Student: The target is a bacterial DUF1428 family protein: MSQYFDAFVIPVPRANLETYKRISKEWGNAHLRHGALYFSDSISDDAKSGKITSFPQAVQLKDDEVIALGWVVYRNKEDRDRISKAVMEDPQLKESMDPSKMPFDGKRMFWGGFESIIGLAGGR

The starting nanobody, numbered sequentially, is: EVQLVESGGGLVQAGGSLGLSCSASGLIFSEYPNGWYRQAPGKQREFVARIYTSGPTDYADTVKGRFTISRDNAKNTVYLQMNSLKPEDTAVYYCSSWDPFMYAYWGQGTLVTVSS

Folding the sequences together gives this model.
């Protein structure tokens, strides 16, 4: 069976990065508690604009924003579907999973599920 | 494309009742958590009520015992029954549904005015 993962791309105002990191950590920890294998979230450093498309264009990035790129790894899709629902109902996330208080514009973010087709790990 | 549409807002006397509904197209309410939020003039949008995919509900302290959220999966509709209304409940009420990665879909809102 191939591993499965969700990826997300979020435009985050620089002024909100502290709040975003806290929410991201709580959300990531909830995924791990429910059985996800790995969670990572990163901010853009070298994400150039393209002629037709690019990371900045994909989220209509504003001058005062950075791009968060992250993913959650699951054993398989069945686990992803189960874990995603469990996270959405996790009582420990009740306060931080309030869409009215999200520190970013949710209309410009996107996410999706991916089936791994090649998995290679380097040493260490 | 996802659209959420609220209805049922209006003018009501203090102590009265009002039922709001929210219909969705392009999204199945039973697959996601759903909620009601409100925004009074000059205030930030605040949580009112939510219903989880498995059925449990949760409410803001200011509305507990007076408001009830429910969902009709066959009609793909979420409701907010508001009883014992107070002037401080005056606001634009928004329905929302949100996915596992916190993207939120919002309706356009419906105005509720509670006169004293």
């Amino acid at each position: 069976m191939s591993q499965y993962f969700d990826a997300f791309v979020i435009p985050v105002p620089r002024a909100n990065l502290e709040t975003y990191k806290r929410i991201s950590k709580e959300w990531g920890n909830a995924h791990l508690r429910h059985g996800a294998l790995y969670f990572s979230d990163s901010i853009s450093d070298d994400a150039k604009s393209g002629k037709i498309t690019s990371f900045p264009q994909a989220v209509q990035l504003k001058d005062d924003e950075v791009i968060a790129l992250g993913w959650v790894v699951y054993r398989n899709k069945e686990d992803r579907d189960r874990i995603s629902k469990a996270v959405m109902e996790d009582p420990q996330l009740k306060e931080s999973m309030d869409p009215s208080k999200m520190p970013f514009d949710g209309k410009r973010m996107f996410w999706g599920g991916f089936e791994s087709i090649i998995g290679l790990a380097g040493g260490r | 494309e996802v659209q959420l549409v609220e209805s049922g807002g209006g003018l009501v006397q203090a102590g009265g009742s009002l039922g709001l509904s929210c219909s969705a197209s392009g999204l199945i309410f039973s697959e996601y958590p759903n909620g009601w939020y409100r925004q009074a003039p000059g205030k930030q949008r605040e949580f009112v009520a939510r219903i989880y995919t498995s059925g449990p509900t949760d409410y803001a302290d200011t509305v507990k015992g007076r408001f009830t959220i429910s969902r009709d999966n066959a009609k793909n509709t979420v409701y907010l029954q508001m009883n014992s209304l107070k002037p401080e409940d005056t606001a634009v009420y928004y329905c929302s549904s949100w996915d596992p990665f916190m993207y939120a879909y919002w309706g356009q809102g419906t105005l509720v005015t509670v006169s004293s």

Tutor: The structures are models, so every effect on binding is a prediction, not a measurement.

Student: Does binding survive S54F and F101I intact?

Tutor: No, it is predicted to weaken. In the starting binder, S54 in CDR2 hydrogen-bonds to target E89, and F101 in CDR3 lies against target D6, F8 and W111. The candidate has no reliable pose, so either the lost hydroxyl or the lost ring could be responsible.

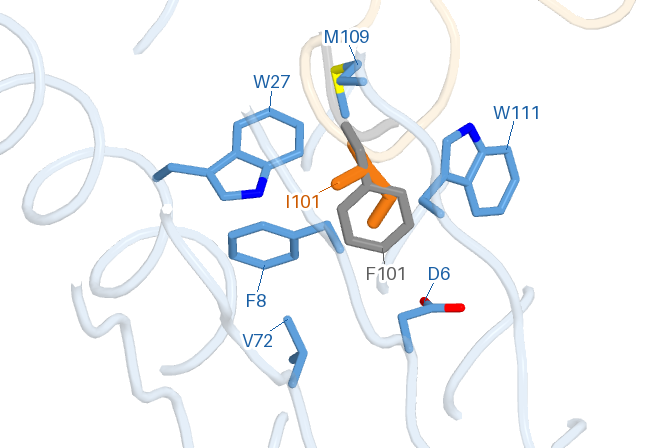
F101I, with the old side chain gray, the new one orange, and target residues including D6, F8 and W111 blue. Dashes in these pictures mark polar contacts in a single prediction; the text goes by what most predictions agree on, which may be fewer bonds.

Student: How does S54Y alone compare with the parent sequence?

Tutor: Its predicted affinity falls short, and again the model cannot place the binder confidently. Tyrosine keeps a hydroxyl but holds it much farther out, so target E89 probably suits a short polar partner here.

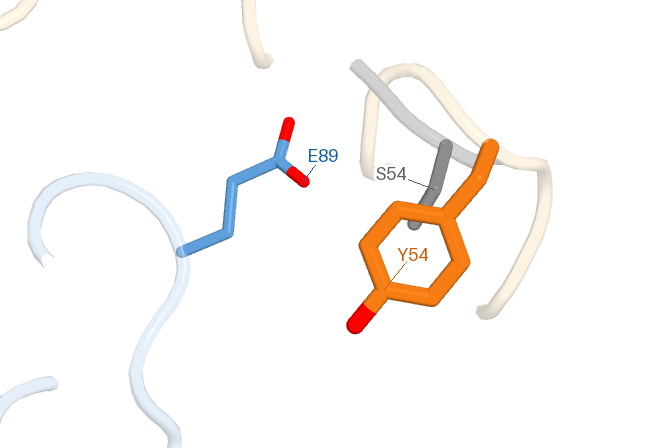
S54Y beside target E89.

Student: Does T53Y reduce affinity?

Tutor: No, predicted affinity increases. In CDR2, threonine offers a hydrogen bond to target E89. Tyrosine bonds to E89 through its backbone and also rests on target K85 and E89, whose aliphatic stems plausibly suit a flat ring. T53Y enters the parent sequence.

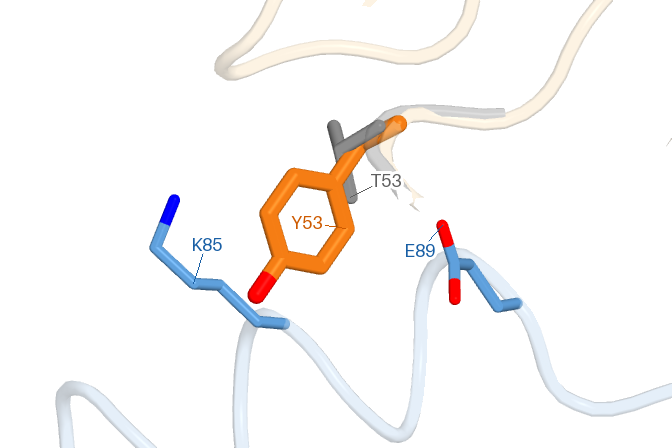
T53Y with target K85 and E89.

Student: Is the candidate with R50Q, Y52H and Y103Q a tighter or a looser binder?

Tutor: Much looser, by prediction. In the parent's CDR2, R50 hydrogen-bonds to the backbone of target K94 and Y52 leans on target E89, while Y103 in CDR3 covers target G106, K107 and M109. All the replacements are smaller, but without a dependable pose the blame cannot be divided.

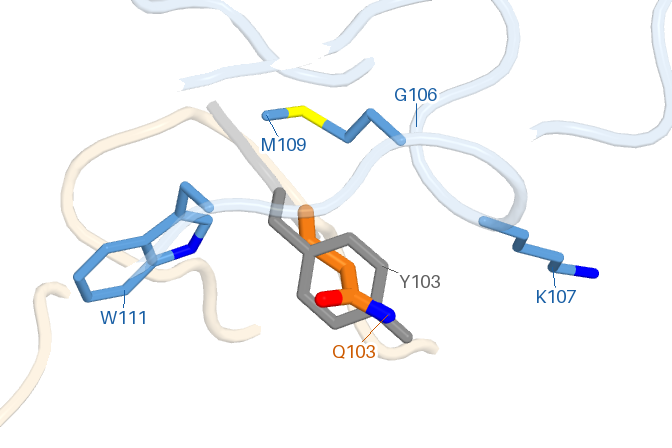
Y103Q near target G106, K107, M109 and W111.

Student: Does binding hold up under D99G, M102W and Y103E in CDR3?

Tutor: Yes, and it is predicted to improve greatly. The binder's M102 touches target W27, M97, P99 and M102, whereas W102 reaches target I10, Y20, S24, W27, M102, F104 and M109. G99 gives up aspartate's hydrogen bond to target W111, and E103 keeps only target M109 from tyrosine's contacts. A large indole filling a mostly hydrophobic pocket is an attractive explanation, though no candidate isolates it. All three are carried forward.

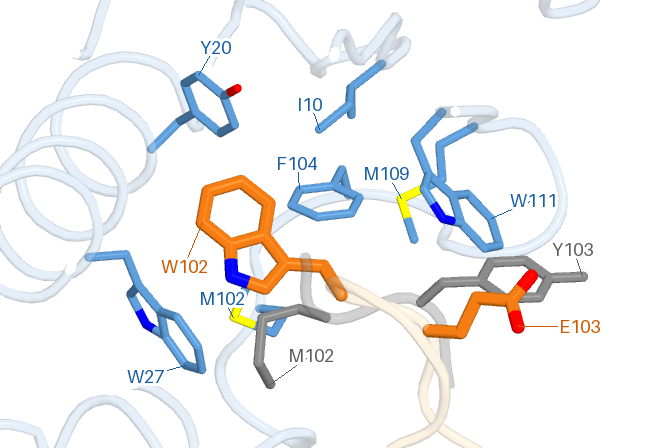
M102W and Y103E with target I10, Y20, W27, M102, F104, M109 and W111.

Student: How does the candidate with S96T and Y105N compare?

Tutor: It falls far short in predicted affinity. At the base of CDR3, S96 only grazes target P99, and Y105 has no consistent partner, nor does either replacement. Elsewhere, binder Y53 loses its packing on target K85 and E89, though binder E31 gains a salt bridge to K85. These positions may support the loop's shape, but their own contacts do not explain the drop.

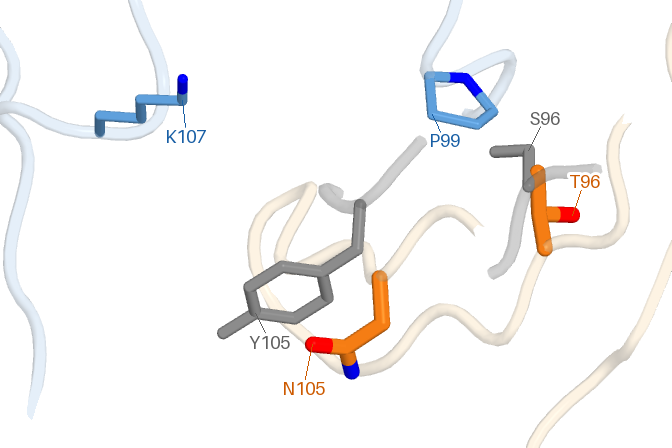
S96T and Y105N near target P99 and K107.

Student: Does W98F lower affinity?

Tutor: Yes, predicted affinity drops sharply. W98 in CDR3 contacts target W27, M88, M97, P99 and M102 and hydrogen-bonds to the M97 backbone. Phenylalanine has no ring NH to donate and keeps only M97 and P99. In this parent sequence, the smaller ring seems to leave the site underfilled.

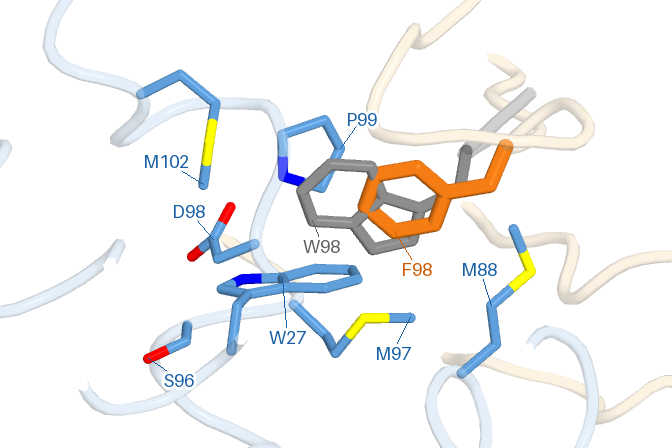
W98F with target W27, M88, M97, P99 and M102.

Student: Do E31D and R50K make binding tighter or looser?

Tutor: Much looser in the prediction, although both preserve charge. In CDR1, E31 merely brushes target K85, while D31 forms a salt bridge and a backbone hydrogen bond with it. However, R50 now rests on target M97 and bonds to its backbone, whereas K50 only skims target K94. Lysine may be a poor stand-in for arginine's flat guanidinium, though the substitutions are not separated.

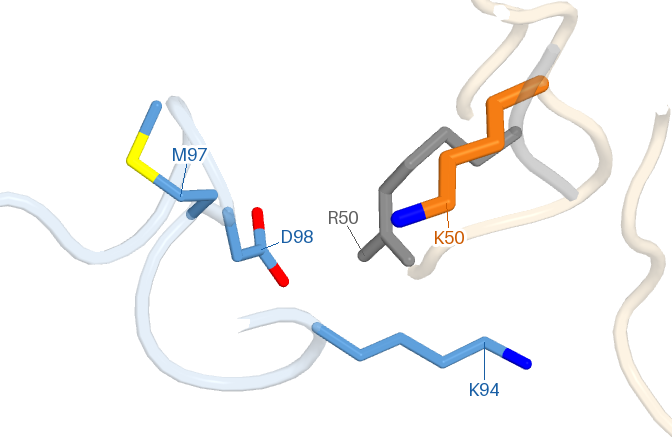
R50K near target K94, M97 and D98.

Student: Does binding come through Y53S, W98F and F101P intact?

Tutor: No, it is expected to weaken. S53 hydrogen-bonds to target K85 but lacks tyrosine's packing, and F98 again holds only target M97 and P99. P101 retains target W111 while losing F8 and M109. Each substitution shrinks an aromatic side chain, so reduced burial is a reasonable guess.

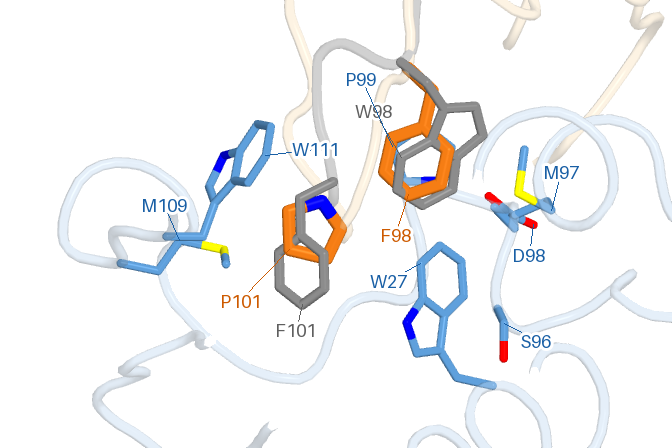
W98F and F101P with target W27, M97, P99, M109 and W111.

Student: Where do R50W and D58Q leave affinity relative to the parent sequence?

Tutor: Far below it, by prediction. W50 trades arginine's hold on target M97 for contact with target P99. D58 in CDR2 forms a salt bridge with target K94, while neutral Q58 finds no lasting partner. Either lost polar interaction could matter.

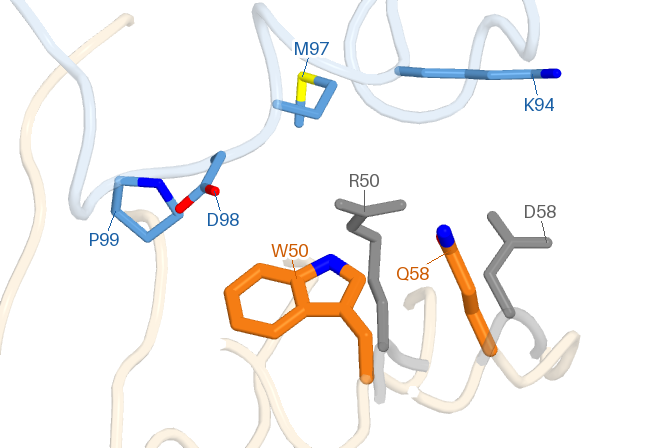
R50W and D58Q with target K94, M97, D98 and P99.

Student: Do Y52R and Y53W reduce affinity?

Tutor: Yes, the computed decrease is large. W53 keeps tyrosine's packing on target K85 and E89 and adds hydrogen bonds. R52 still touches target E89 but loses tyrosine's contact with target M88, and the salt bridge from binder D58 to target K94 disappears. Gains at one position apparently need not offset losses nearby.

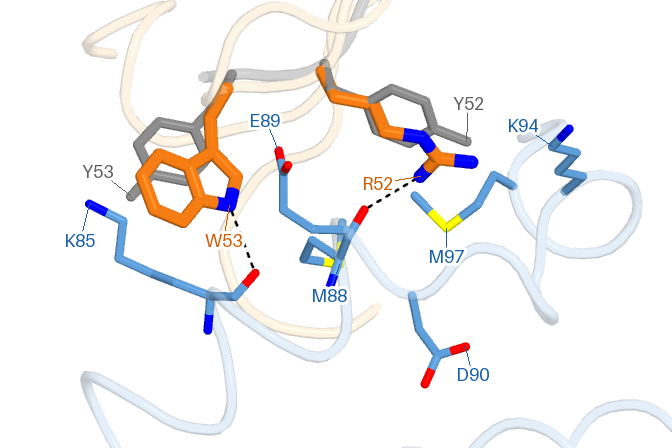
Y52R and Y53W with target K85, M88, E89 and K94.

Student: Is the candidate with R50Y, W98Y and P100H tighter or looser?

Tutor: It is modelled as much looser. Y50 loses target M97 without finding another steady partner. Y98 preserves the hydrogen bond to the M97 backbone but no longer reaches target W27 or M102. In CDR3, H100 sits against target W111 as proline does. The lost contacts point toward positions 50 and 98, without proving either responsible.

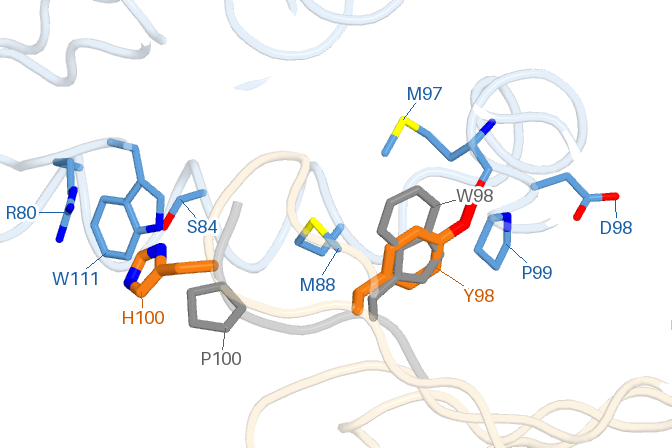
W98Y and P100H with target M88, M97, P99 and W111.

Student: Does binding survive P33I together with W98F?

Tutor: Yes, and it is predicted to improve. I33 in CDR1 contacts target M88, as proline does. F98 lacks tryptophan's hydrogen bond and M88 contact, but this time retains target W27 and M102 along with M97 and P99. Binder Y53 also gains target M88, and binder F101 gains target D6 and V72 while losing M109. Since W98F alone is unfavorable, isoleucine presumably helps the smaller ring settle, though P33I is not tested alone. Both join the parent sequence.

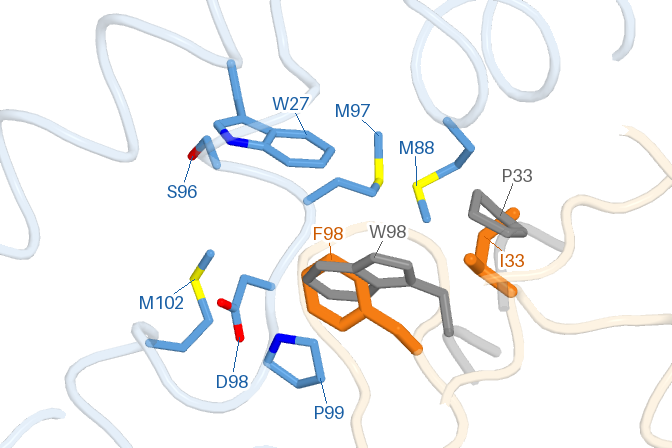
P33I and W98F with target W27, M88, M97, P99 and M102.

Student: How does G99L compare with this parent sequence?

Tutor: Its predicted affinity is far lower. G99 just brushes target M88, and leucine makes no stable contact. The pose shifts, with binder F98 losing target W27 and binder D58 no longer packing against target K94. Glycine may allow a loop shape or close fit that leucine disrupts.

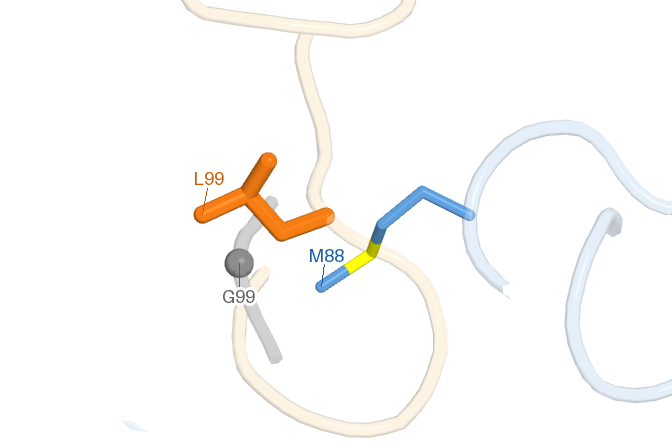
G99L near target M88.

Student: Do W102M and E103F cost affinity?

Tutor: Yes, a great deal in the prediction. Methionine keeps target W27, M102 and F104 and picks up M97, D98 and P99, but abandons F8, I10, Y20, I23 and S24. F103 still lies against target M109 and W111 but loses glutamate's hydrogen bond to W111 in this parent sequence. The result fits the idea that tryptophan's bulk matters, although position 103 may contribute.

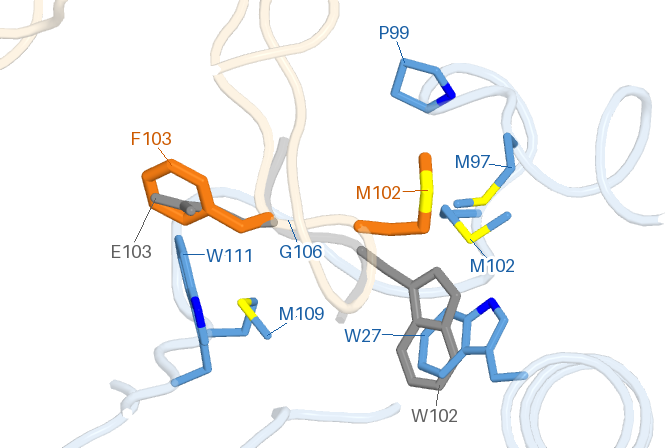
W102M and E103F with target W27, M97, P99, M102, M109 and W111.

Student: Do Y53E and S54I give a tighter or a looser binder?

Tutor: Looser, the models suggest. Tyrosine spans target K85, M88 and E89, whereas E53 hardly reaches K85 and brings a negative charge near E89. I54 touches target E89 but cannot supply serine's side-chain hydrogen bond. Both changes plausibly suit this helix less well.

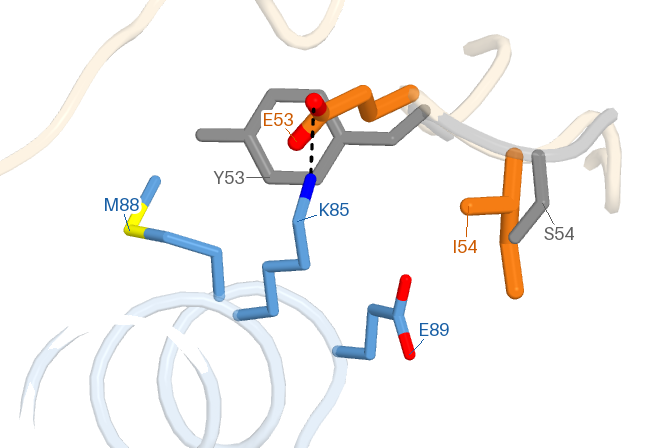
Y53E and S54I with target K85, M88 and E89.

Student: Which design comes out best overall?

Tutor: The one carrying P33I, T53Y, W98F, D99G, M102W and Y103E, which has a confidently modelled interface and is predicted to bind far better than the start: EVQLVESGGGLVQAGGSLGLSCSASGLIFSEYINGWYRQAPGKQREFVARIYYSGPTDYADTVKGRFTISRDNAKNTVYLQMNSLKPEDTAVYYCSSFGPFWEAYWGQGTLVTVSS

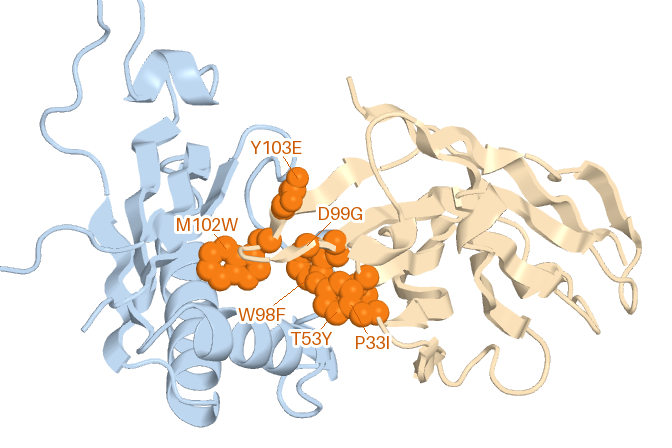
The final complex, with the target pale blue, the binder pale orange and the substituted side chains as orange spheres.

Student: What does this target want from a binder?

Tutor: The predictions favor an aromatic CDR3 against its hydrophobic surface. Binder W102 fills the pocket around target I10, Y20, W27 and F104, and binder F101 covers target F8, V72 and W111. Position 98 suits a ring over target M97 and P99: tryptophan, or phenylalanine when paired with I33. Glycine at 99 and glutamate at 103 accompany these well.

In CDR2, they favor Y52 and Y53 against the target helix bearing K85 and E89, with a small hydrogen-bonding S54 beside them. They also favor R50 for the target M97 backbone and an acidic D58 for target K94.

They disfavor bulky residues at binder positions 54 and 99, and shrinking the rings at 53, 101 or 102. Replacing R50, or changing S96 and Y105, also looks risky. Much of this evidence comes from combined substitutions, and W98F shows that a residue's predicted value can reverse with its neighbors.